The target is an LpdD-like chaperone-like domain-containing protein from candidate division MSBL1.

Target sequence: MNLSIGEGRTEVFLEGEKIGIGYLVKITGGEVHIGAVALGSFHKKSGRAYSSVMTLPGHKDDRIAKESAEIIARELRTDAVVVTGIHIDNITETEIKEIIKNSRKIVSRFINKTRSPPSHPRCL

Starting minibinder: GSYYEKAKEIAKEILEELKKSNSVSYSQLYDEAFYFRDKDGNSFNAMVSENSSGELEFELYALNNVDEKKFKKLEKKLQKLFEEIYKEIKQ

A model of the two together, with the target as the first chain:
Amino acid sequence: MNLSIGEGRTEVFLEGEKIGIGYLVKITGGEVHIGAVALGSFHKKSGRAYSSVMTLPGHKDDRIAKESAEIIARELRTDAVVVTGIHIDNITETEIKEIIKNSRKIVSRFINKTRSPPSHPRCL
Amino acid sequence: GSYYEKAKEIAKEILEELKKSNSVSYSQLYDEAFYFRDKDGNSFNAMVSENSSGELEFELYALNNVDEKKFKKLEKKLQKLFEEIYKEIKQ
Repeated sequence: MNLSIGEGRTEVFLEGEKIGIGYLVKITGGEVHIGAVALGSFHKKSGRAYSSVMTLPGHKDDRIAKESAEIIARELRTDAVVVTGIHIDNITETEIKEIIKNSRKIVSRFINKTRSPPSHPRCL
Repeated sequence: GSYYEKAKEIAKEILEELKKSNSVSYSQLYDEAFYFRDKDGNSFNAMVSENSSGELEFELYALNNVDEKKFKKLEKKLQKLFEEIYKEIKQ
């Protein structure tokens, strides 16, 4: 699944794919790279989701990755790996806020589309 | 800046008021955003963000297929609550 939210410098992209019953999700913007990797897990016994994050040099990427992995795991009730890589030269505070907003929107849209597909294609 | 701290405060206050209505079975606050599940099993993301004019906005997203009329009613209720809280904080 490929999604985009926003425009210009603060446009955010999501690529999501299945790994068995789990998900690998990439969230990128600007110059694509690896900034953070988070694992979200769903524990059926407790009904809770947990997350952990490994950070390369990056600040907002790890928060986005950790939050996203936790929410995806909770709402999809499975394991999710989220990779974030958002880099914009000379980024402003306004642009950082817009990227965080767009990242939350795109994760919400990913979950919605994954849980509630609009329709099934007919058999060919 | 000061708008980010206000956004966090507003998000927290909206969630607290929403929980008083006994319509939420689960919620989690993430700074200026929160996620909640209603008693029918519908899930939502809500956030307070700063627009290009420096004003705060409220946005609501469904995380599953939600009845359109129900979603619009909830969105209108929460938007009104946001506007009331935002007015108080701006004073």

All structures and effects on binding described here are computed rather than measured.

## Mutant 1: E32V

E32, in a binder loop, forms a salt bridge with target R104. Replacing it with valine is expected to reduce affinity. V32 only grazes R104, and the binder also loses the hydrogen bond from Y30 to target R74 and the packing of M47 on target K101. Valine cannot pair with a positive charge, which probably accounts for the result. The starting design remains the current lead.

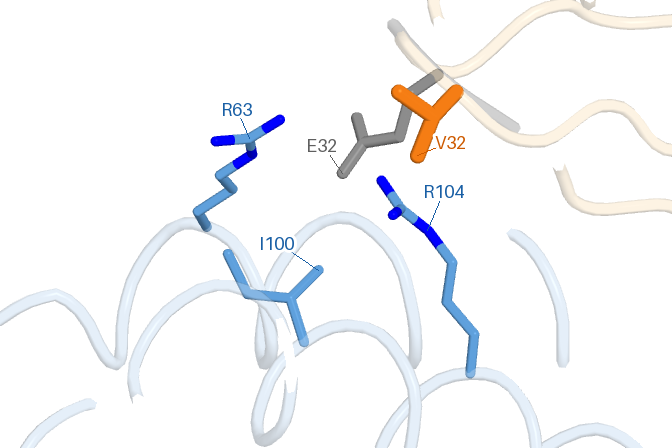
E32V beside target R63, I100 and R104, with the old side chain in gray, the new one in orange and target residues in blue. Only one of the repeated predictions is pictured each time, with dashes for its possible hydrogen bonds; only those that persist from model to model count as bonds in the text.

## Mutant 2: D31E and Y35N

D31E lengthens a loop residue that forms a salt bridge with target R63, while Y35N replaces a strand 2 ring in light contact with target I71 and R74. Together they are predicted to bind far worse, and both are dropped. The mutant has no reliable modelled pose, so its contacts cannot be read, and the effects of the two substitutions cannot be separated.

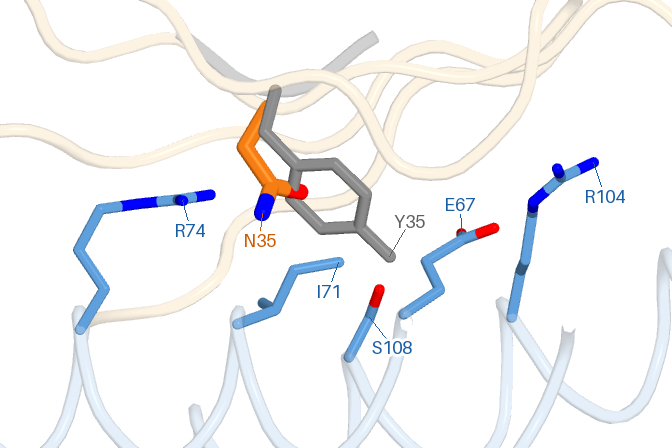
Y35N, overlaid on the earlier design's pose, with target E67, I71, R74, R104 and S108.

## Mutant 3: Y61E

Y61, on binder strand 4, rests against target K105 and S108. The glutamate mutant outperforms the starting design in silico and becomes the current lead. E61 forms a salt bridge with target R109, although binder M47 no longer packs on target K101. This stretch of target helix is rich in lysine and arginine, so a carboxylate probably suits it better than an aromatic ring.

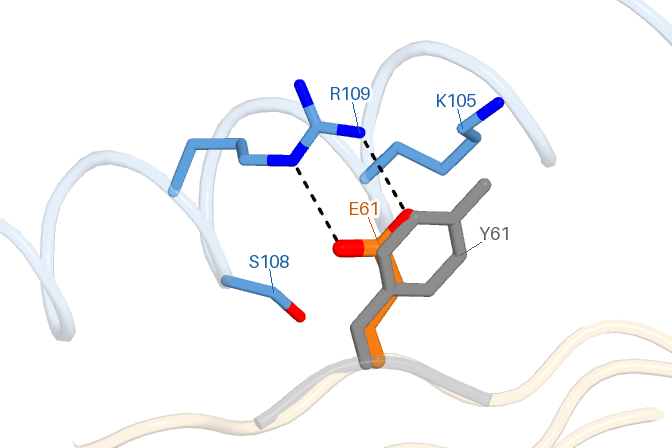
Y61E with target K105, S108 and R109.

## Mutant 4: N64T

N64, in the loop after strand 4, makes a backbone hydrogen bond to target N112 and packs against target R115. With threonine here, the binder is predicted to bind worse, so the current lead keeps N64. T64 has only faint contact with target E75, N112 and R115. Binder Y35 shifts from target I71 toward R74 and E75, and binder E61 loses its salt bridge. The cost may come from this wider rearrangement as much as from threonine itself.

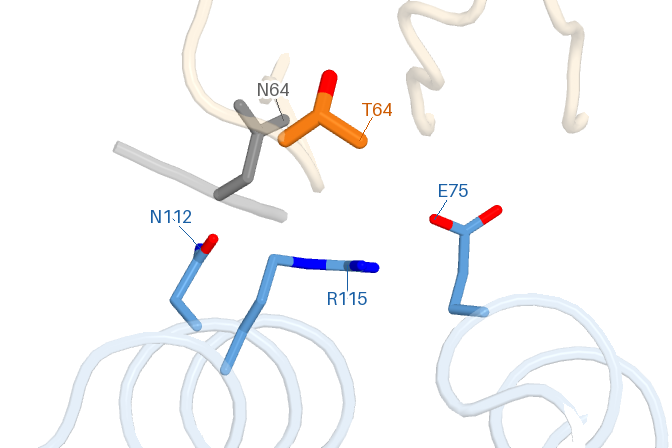
N64T with target E75, N112 and R115.

## Mutant 5: Q28P

Q28 lies on binder strand 1 and just brushes target R74. Proline is expected to reduce affinity sharply and is not kept. No dependable pose emerges. Since the glutamine contributes little contact, the likely problem is the backbone: proline lacks an amide hydrogen and has restricted geometry, both awkward in a β-strand.

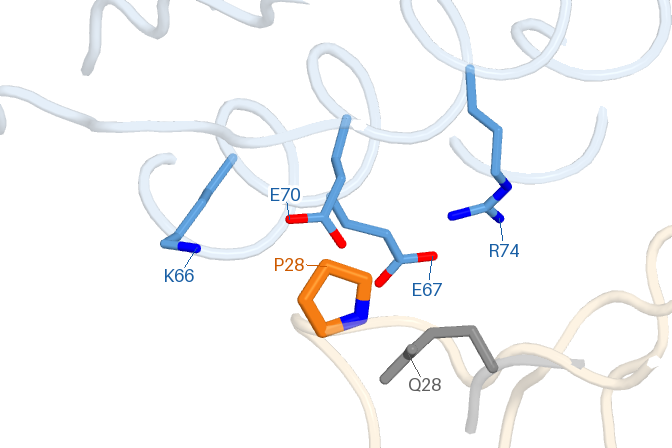
Q28P, overlaid on the earlier design's pose, with target K66, E67, E70 and R74.

## Mutant 6: G41A and E57R

Both positions are peripheral, with G41 on strand 3 grazing target R115 and E57 on strand 4 grazing target K101. The double mutant underperforms in silico and is set aside. A41 remains in marginal contact with R115, and R57 finds no stable partner. Reversing a charge near a basic target surface could be unfavorable, but the contacts explain little and neither substitution is tested alone.

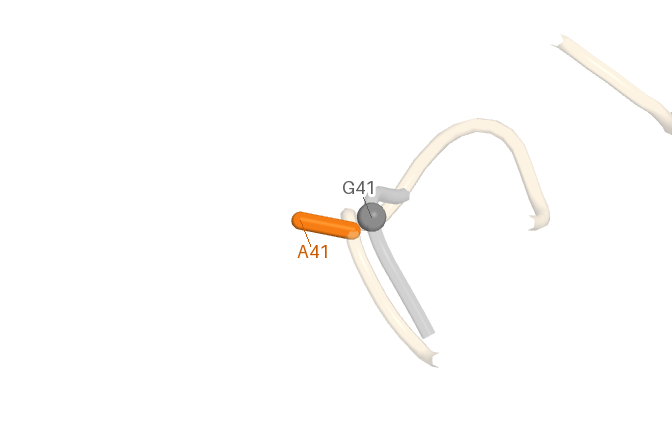
G41A, with no target residue close enough to be drawn.

## Mutant 7: Y30H

Y30, on binder strand 1, packs against target E67 and I71, hydrogen-bonds to target E70 and makes a backbone hydrogen bond with target R104. The histidine mutant is predicted to bind much worse than the current lead, which keeps its tyrosine. The mutant cannot be placed on the target with confidence. A smaller, more polar ring probably cannot both cover I71 and reach E70 as tyrosine does.

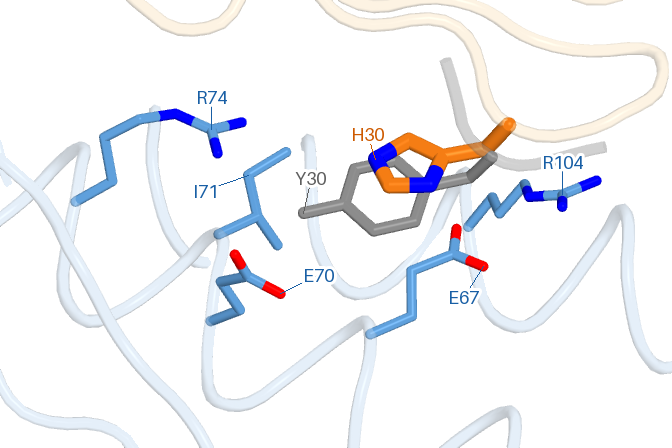
Y30H with target E67, E70, I71, R74 and R104.

## Mutant 8: L63V

L63 is a binder loop residue nestled against target E75, S108 and I111. Changing it to valine is expected to reduce affinity greatly, and leucine stays. There is no trustworthy pose to inspect. Valine is also hydrophobic, but it is shorter and branches next to the backbone, so shape may matter here beyond hydrophobicity.

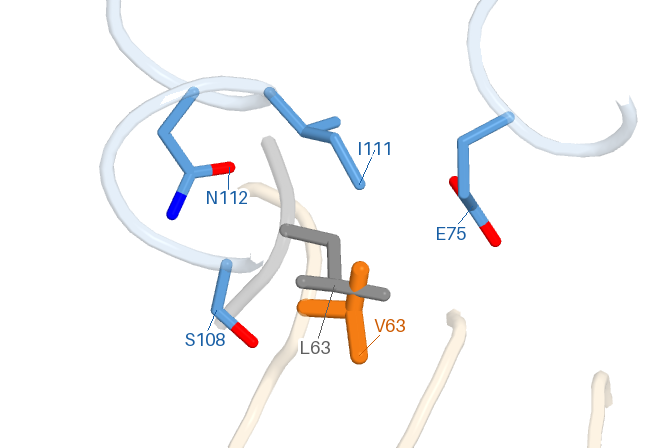
L63V with target E75, S108, I111 and N112.

## Mutant 9: M47Q

M47, on binder strand 3, lies against target R104 and K105. Glutamine is expected to enhance affinity, and the current lead now carries both Y61E and M47Q. Q47 packs on target K101 and R104 and hydrogen-bonds to the backbone of K101. Elsewhere, binder Y30 gains packing on target E70, binder Y35 engages target R74 and E75, and binder R37 moves clear of the like charge on R74. Glutamine plausibly helps by keeping much of methionine's reach while adding a polar tip.

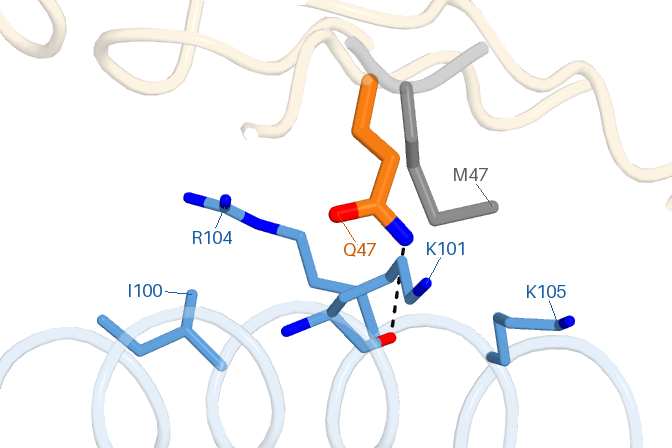
M47Q with target I100, K101, R104 and K105.

## Mutant 10: Q28P

The strand 1 proline is tried on the updated lead, where Q28 lightly touches target E70 and R74. It underperforms by a wide margin in silico and is discarded. Once more the pose is unreliable. Seeing this on both backgrounds supports the idea that the strand needs a regular backbone here.

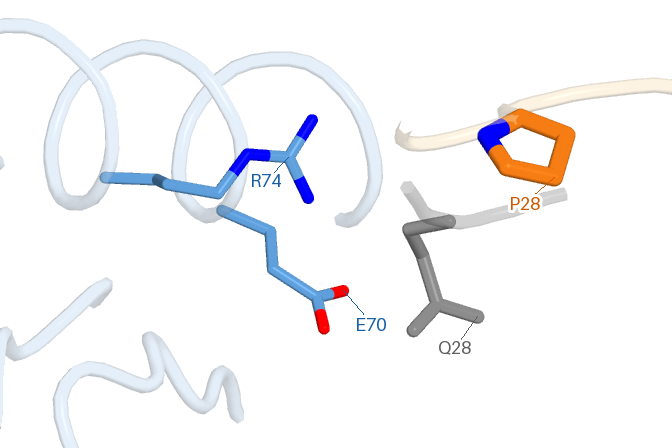
Q28P with target E70 and R74.

## Mutant 11: N64H

Histidine replaces binder N64, which has a backbone hydrogen bond to target N112 and rests on target R115. Predicted binding is about the same, and the current lead is unchanged. H64 preserves both interactions, and neighboring binder N65 gains a backbone hydrogen bond to target S116. A modest polar ring seems to do the same job as the amide.

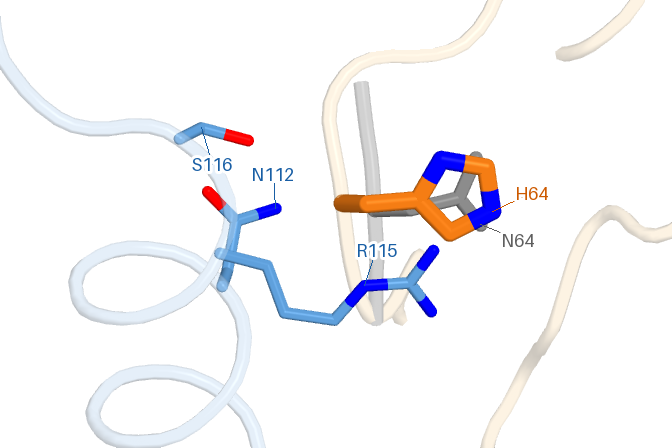
N64H with target N112, R115 and S116.

## Mutant 12: N64Y

Tyrosine puts a larger ring at the same binder position, where asparagine contacts target N112 and R115. This mutant is predicted to bind far worse and is not carried forward. Y64 hydrogen-bonds to target E75 and R115 and packs on target I111 and R115, but gives up its backbone bond to N112, which binder L63 now makes instead. Binder E57 gains a salt bridge with target K101, while binder Y30 and Y35 lose contacts around target R74 and E75, and binder R37 nears the like charge of R74. The bulky ring may win its local contacts by displacing the rest of the interface.

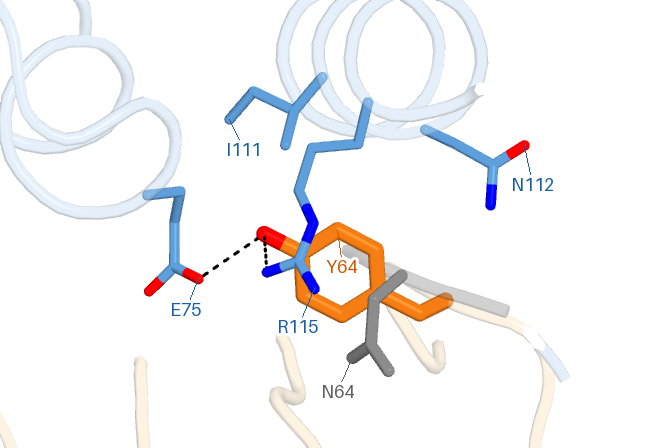
N64Y with target E75, I111, N112 and R115.

## Mutant 13: N65D

N65, in the same binder loop, makes only glancing contact with target N112. Aspartate is expected to leave affinity essentially unchanged, so the current lead retains N65. D65 makes a backbone hydrogen bond to target S116, but its new charge forms no salt bridge. This edge position appears to contribute little with either residue.

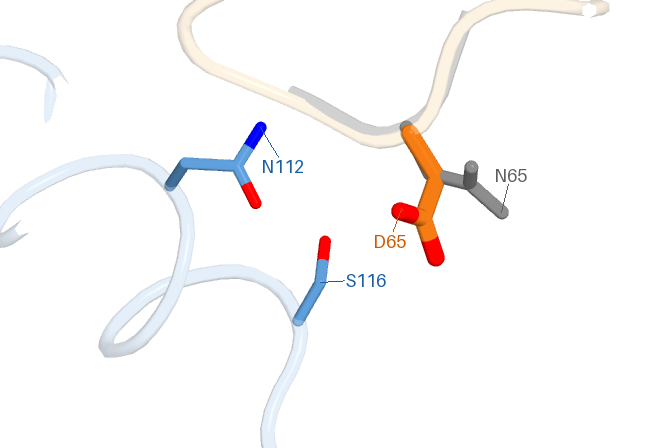
N65D with target N112 and S116.

## Mutant 14: N45M and N64T

N45M replaces a strand 3 residue that hydrogen-bonds to target S108, and N64T revisits the loop position next to target N112 and R115. The pair outperforms the current lead in silico, and both substitutions are carried forward.

M45 packs on target R104 and K105, whose long aliphatic stems can accommodate a flexible hydrophobic chain. T64 keeps the backbone bond to N112 and the packing on R115, unlike in mutant 4. Binder Y35 moves from target R74 to E67, binder Y30 loses its packing on target E70 and its hydrogen bond to R74, and binder R37 approaches the like charge of R115. Methionine is a tempting explanation, but N45M is not tested alone and the background has changed since mutant 4, so the credit belongs to the pair.

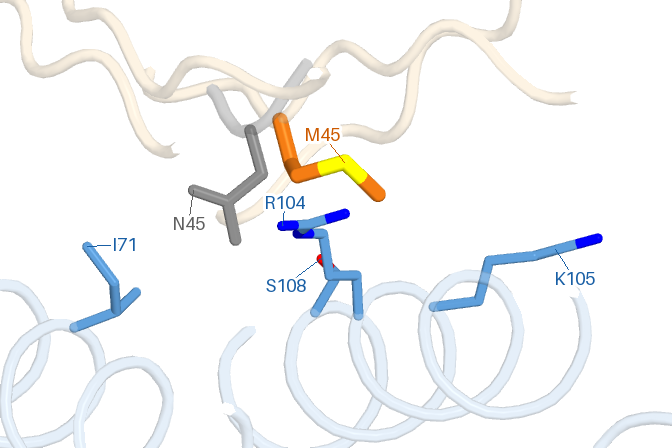
N45M with target I71, R104, K105 and S108.

## Mutant 15: R37E and M45F

R37, on binder strand 2, forms a salt bridge with target E75 while sitting near target R115, and M45 packs on target R104 and K105. Combining R37E with M45F is expected to reduce affinity severely, and neither is adopted. E37 pairs with target R74 but lies close to the negative charge of E75. F45 packs on target I71 and R104 and no longer on K105. Binder Y26 loses its hydrogen bond to R74, and binder Y35 swings from target E67 toward R74 and E75. Charge repulsion, the rigid ring or both could be responsible.

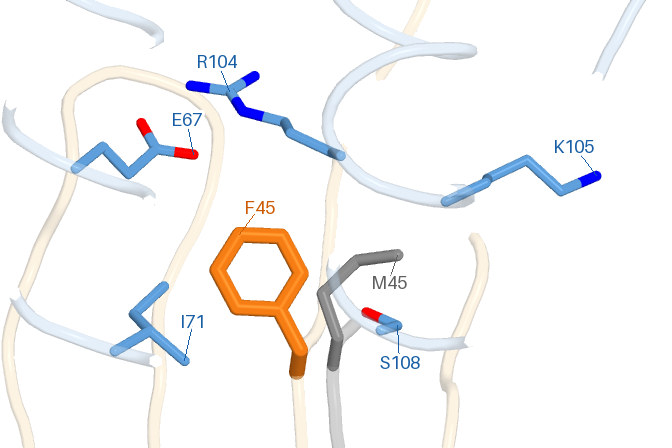
M45F with target E67, I71, R104, K105 and S108.

## Mutant 16: M45Q

Binder M45, lying along target R104 and K105, is changed on its own to glutamine. The mutant is predicted to bind worse, so methionine stays. Q45 hydrogen-bonds to target S108, as the original asparagine did, but the packing on R104 and K105 is gone, and binder E59 also stops packing on K105. Hydrophobic contact seems to be worth more here than the hydrogen bond, even though the same exchange is favorable at binder position 47.

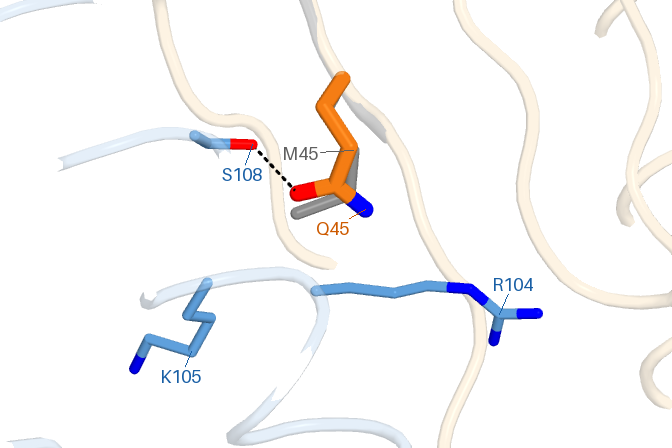
M45Q with target R104, K105 and S108.

## Mutant 17: T64G

Glycine removes the side chain of binder T64, which packs on target R115 while its backbone bonds to target N112. In silico, this mutant underperforms badly and is rejected. G64 keeps the backbone bond but loses the R115 packing, and binder Y35 no longer packs on target E67. The backbone bond alone appears insufficient, and glycine may also make the loop too flexible.

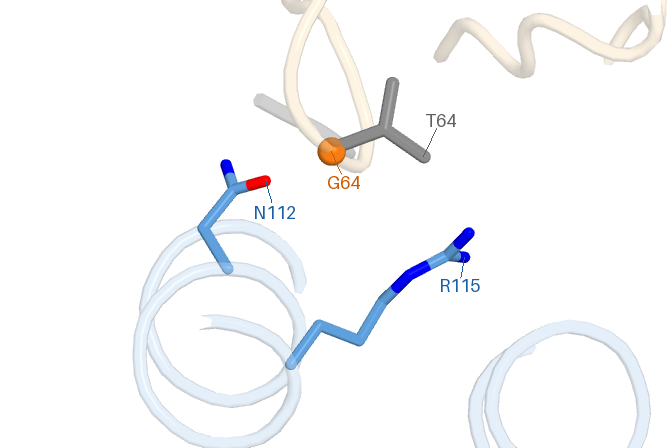
T64G with target N112 and R115.

## Mutant 18: S43T

S43, on binder strand 3, hydrogen-bonds to target E75. Threonine is predicted to bind about equally well, and the current lead keeps serine. T43 retains the hydrogen bond and adds packing on E75, but binder R37 loses its salt bridge to that residue. The gain and the loss may cancel.

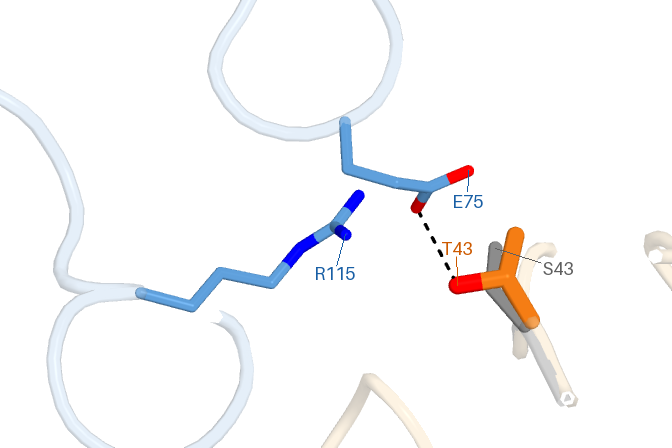
S43T with target E75 and R115.

## Mutant 19: L63V

Valine is tried again at binder position 63, where leucine now packs on target E75 and S108 and makes a backbone hydrogen bond with target R115. A large reduction in affinity is expected, and the substitution is dropped. This time a pose is available: V63 packs on target E75, S108 and I111, and its backbone bonds to that of target N112. Farther away, binder Y26 loses its hydrogen bond to target R74, and binder Y35 leaves target E67 for R74 and E75. The local contacts do not explain the size of the effect, though the shorter side chain may change how the whole binder sits.

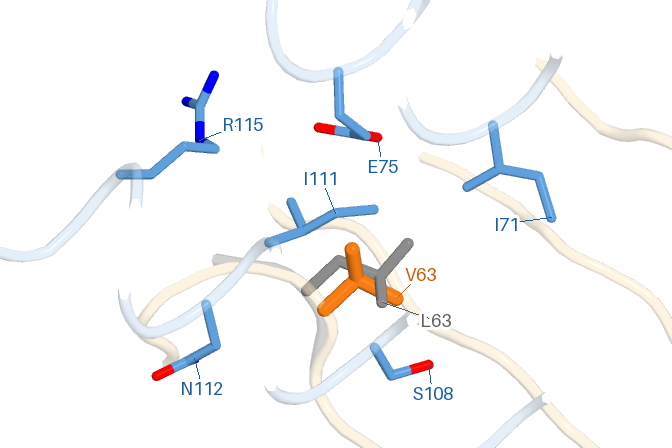
L63V with target I71, E75, S108, I111, N112 and R115.

## What the predictions favor

The best design overall is mutant 14, which carries N45M, M47Q, Y61E and N64T. It is predicted to bind far better than the starting design, and its interface is modelled with confidence.

Final sequence: GSYYEKAKEIAKEILEELKKSNSVSYSQLYDEAFYFRDKDGNSFMAQVSENSSGELEFELEALTNVDEKKFKKLEKKLQKLFEEIYKEIKQ

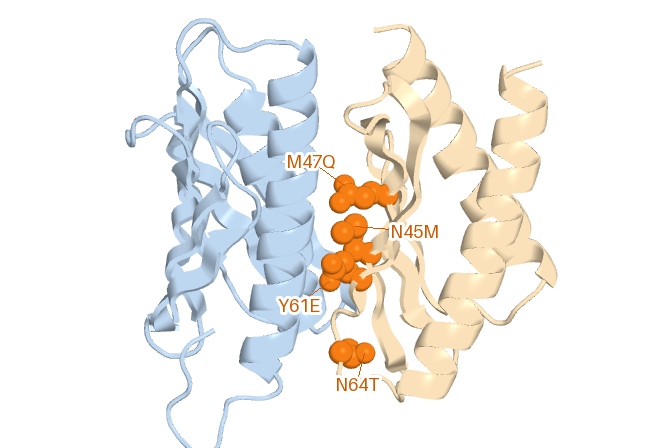
The final complex, with the target in pale blue, the binder in pale orange and the side chains that differ from the start as orange spheres.

The predictions favor a binder that lays its β-strands and loops across the target's charged helices and answers their basic residues with acids. Binder E32 with target R104 and binder E61 with target R109 are supported by single substitutions. Binder D31, E50 and E59 pair with target R63, K97 and K105, respectively, but are not tested individually. The acidic target E75 is met by binder R37 and a small hydroxyl residue, serine or threonine, at position 43.

Packing depends on side-chain shape. The modelled interface favors tyrosine at binder position 30, over target E67 and I71, and leucine at 63, against target E75 and S108. Binder Y26 and Y35 add contacts with target R74 and E67. Along target K101, R104 and K105, flexible chains are preferred: hydrophobic methionine at binder position 45 and polar glutamine at 47. Binder position 64 suits a modest side chain that rests on target R115 and preserves the backbone bond to target N112. Asparagine and histidine are comparable there, while threonine is favored only in the combination with M45 and Q47.

The predictions argue against proline at binder position 28, histidine at 30, valine at 32 or 63, glutamine at 45, and glycine or tyrosine at 64. The pairs D31E with Y35N, G41A with E57R, and R37E with M45F are also disfavored. Extra local contacts are not enough to improve predicted binding, and each is best judged alongside what happens to the rest of the interface.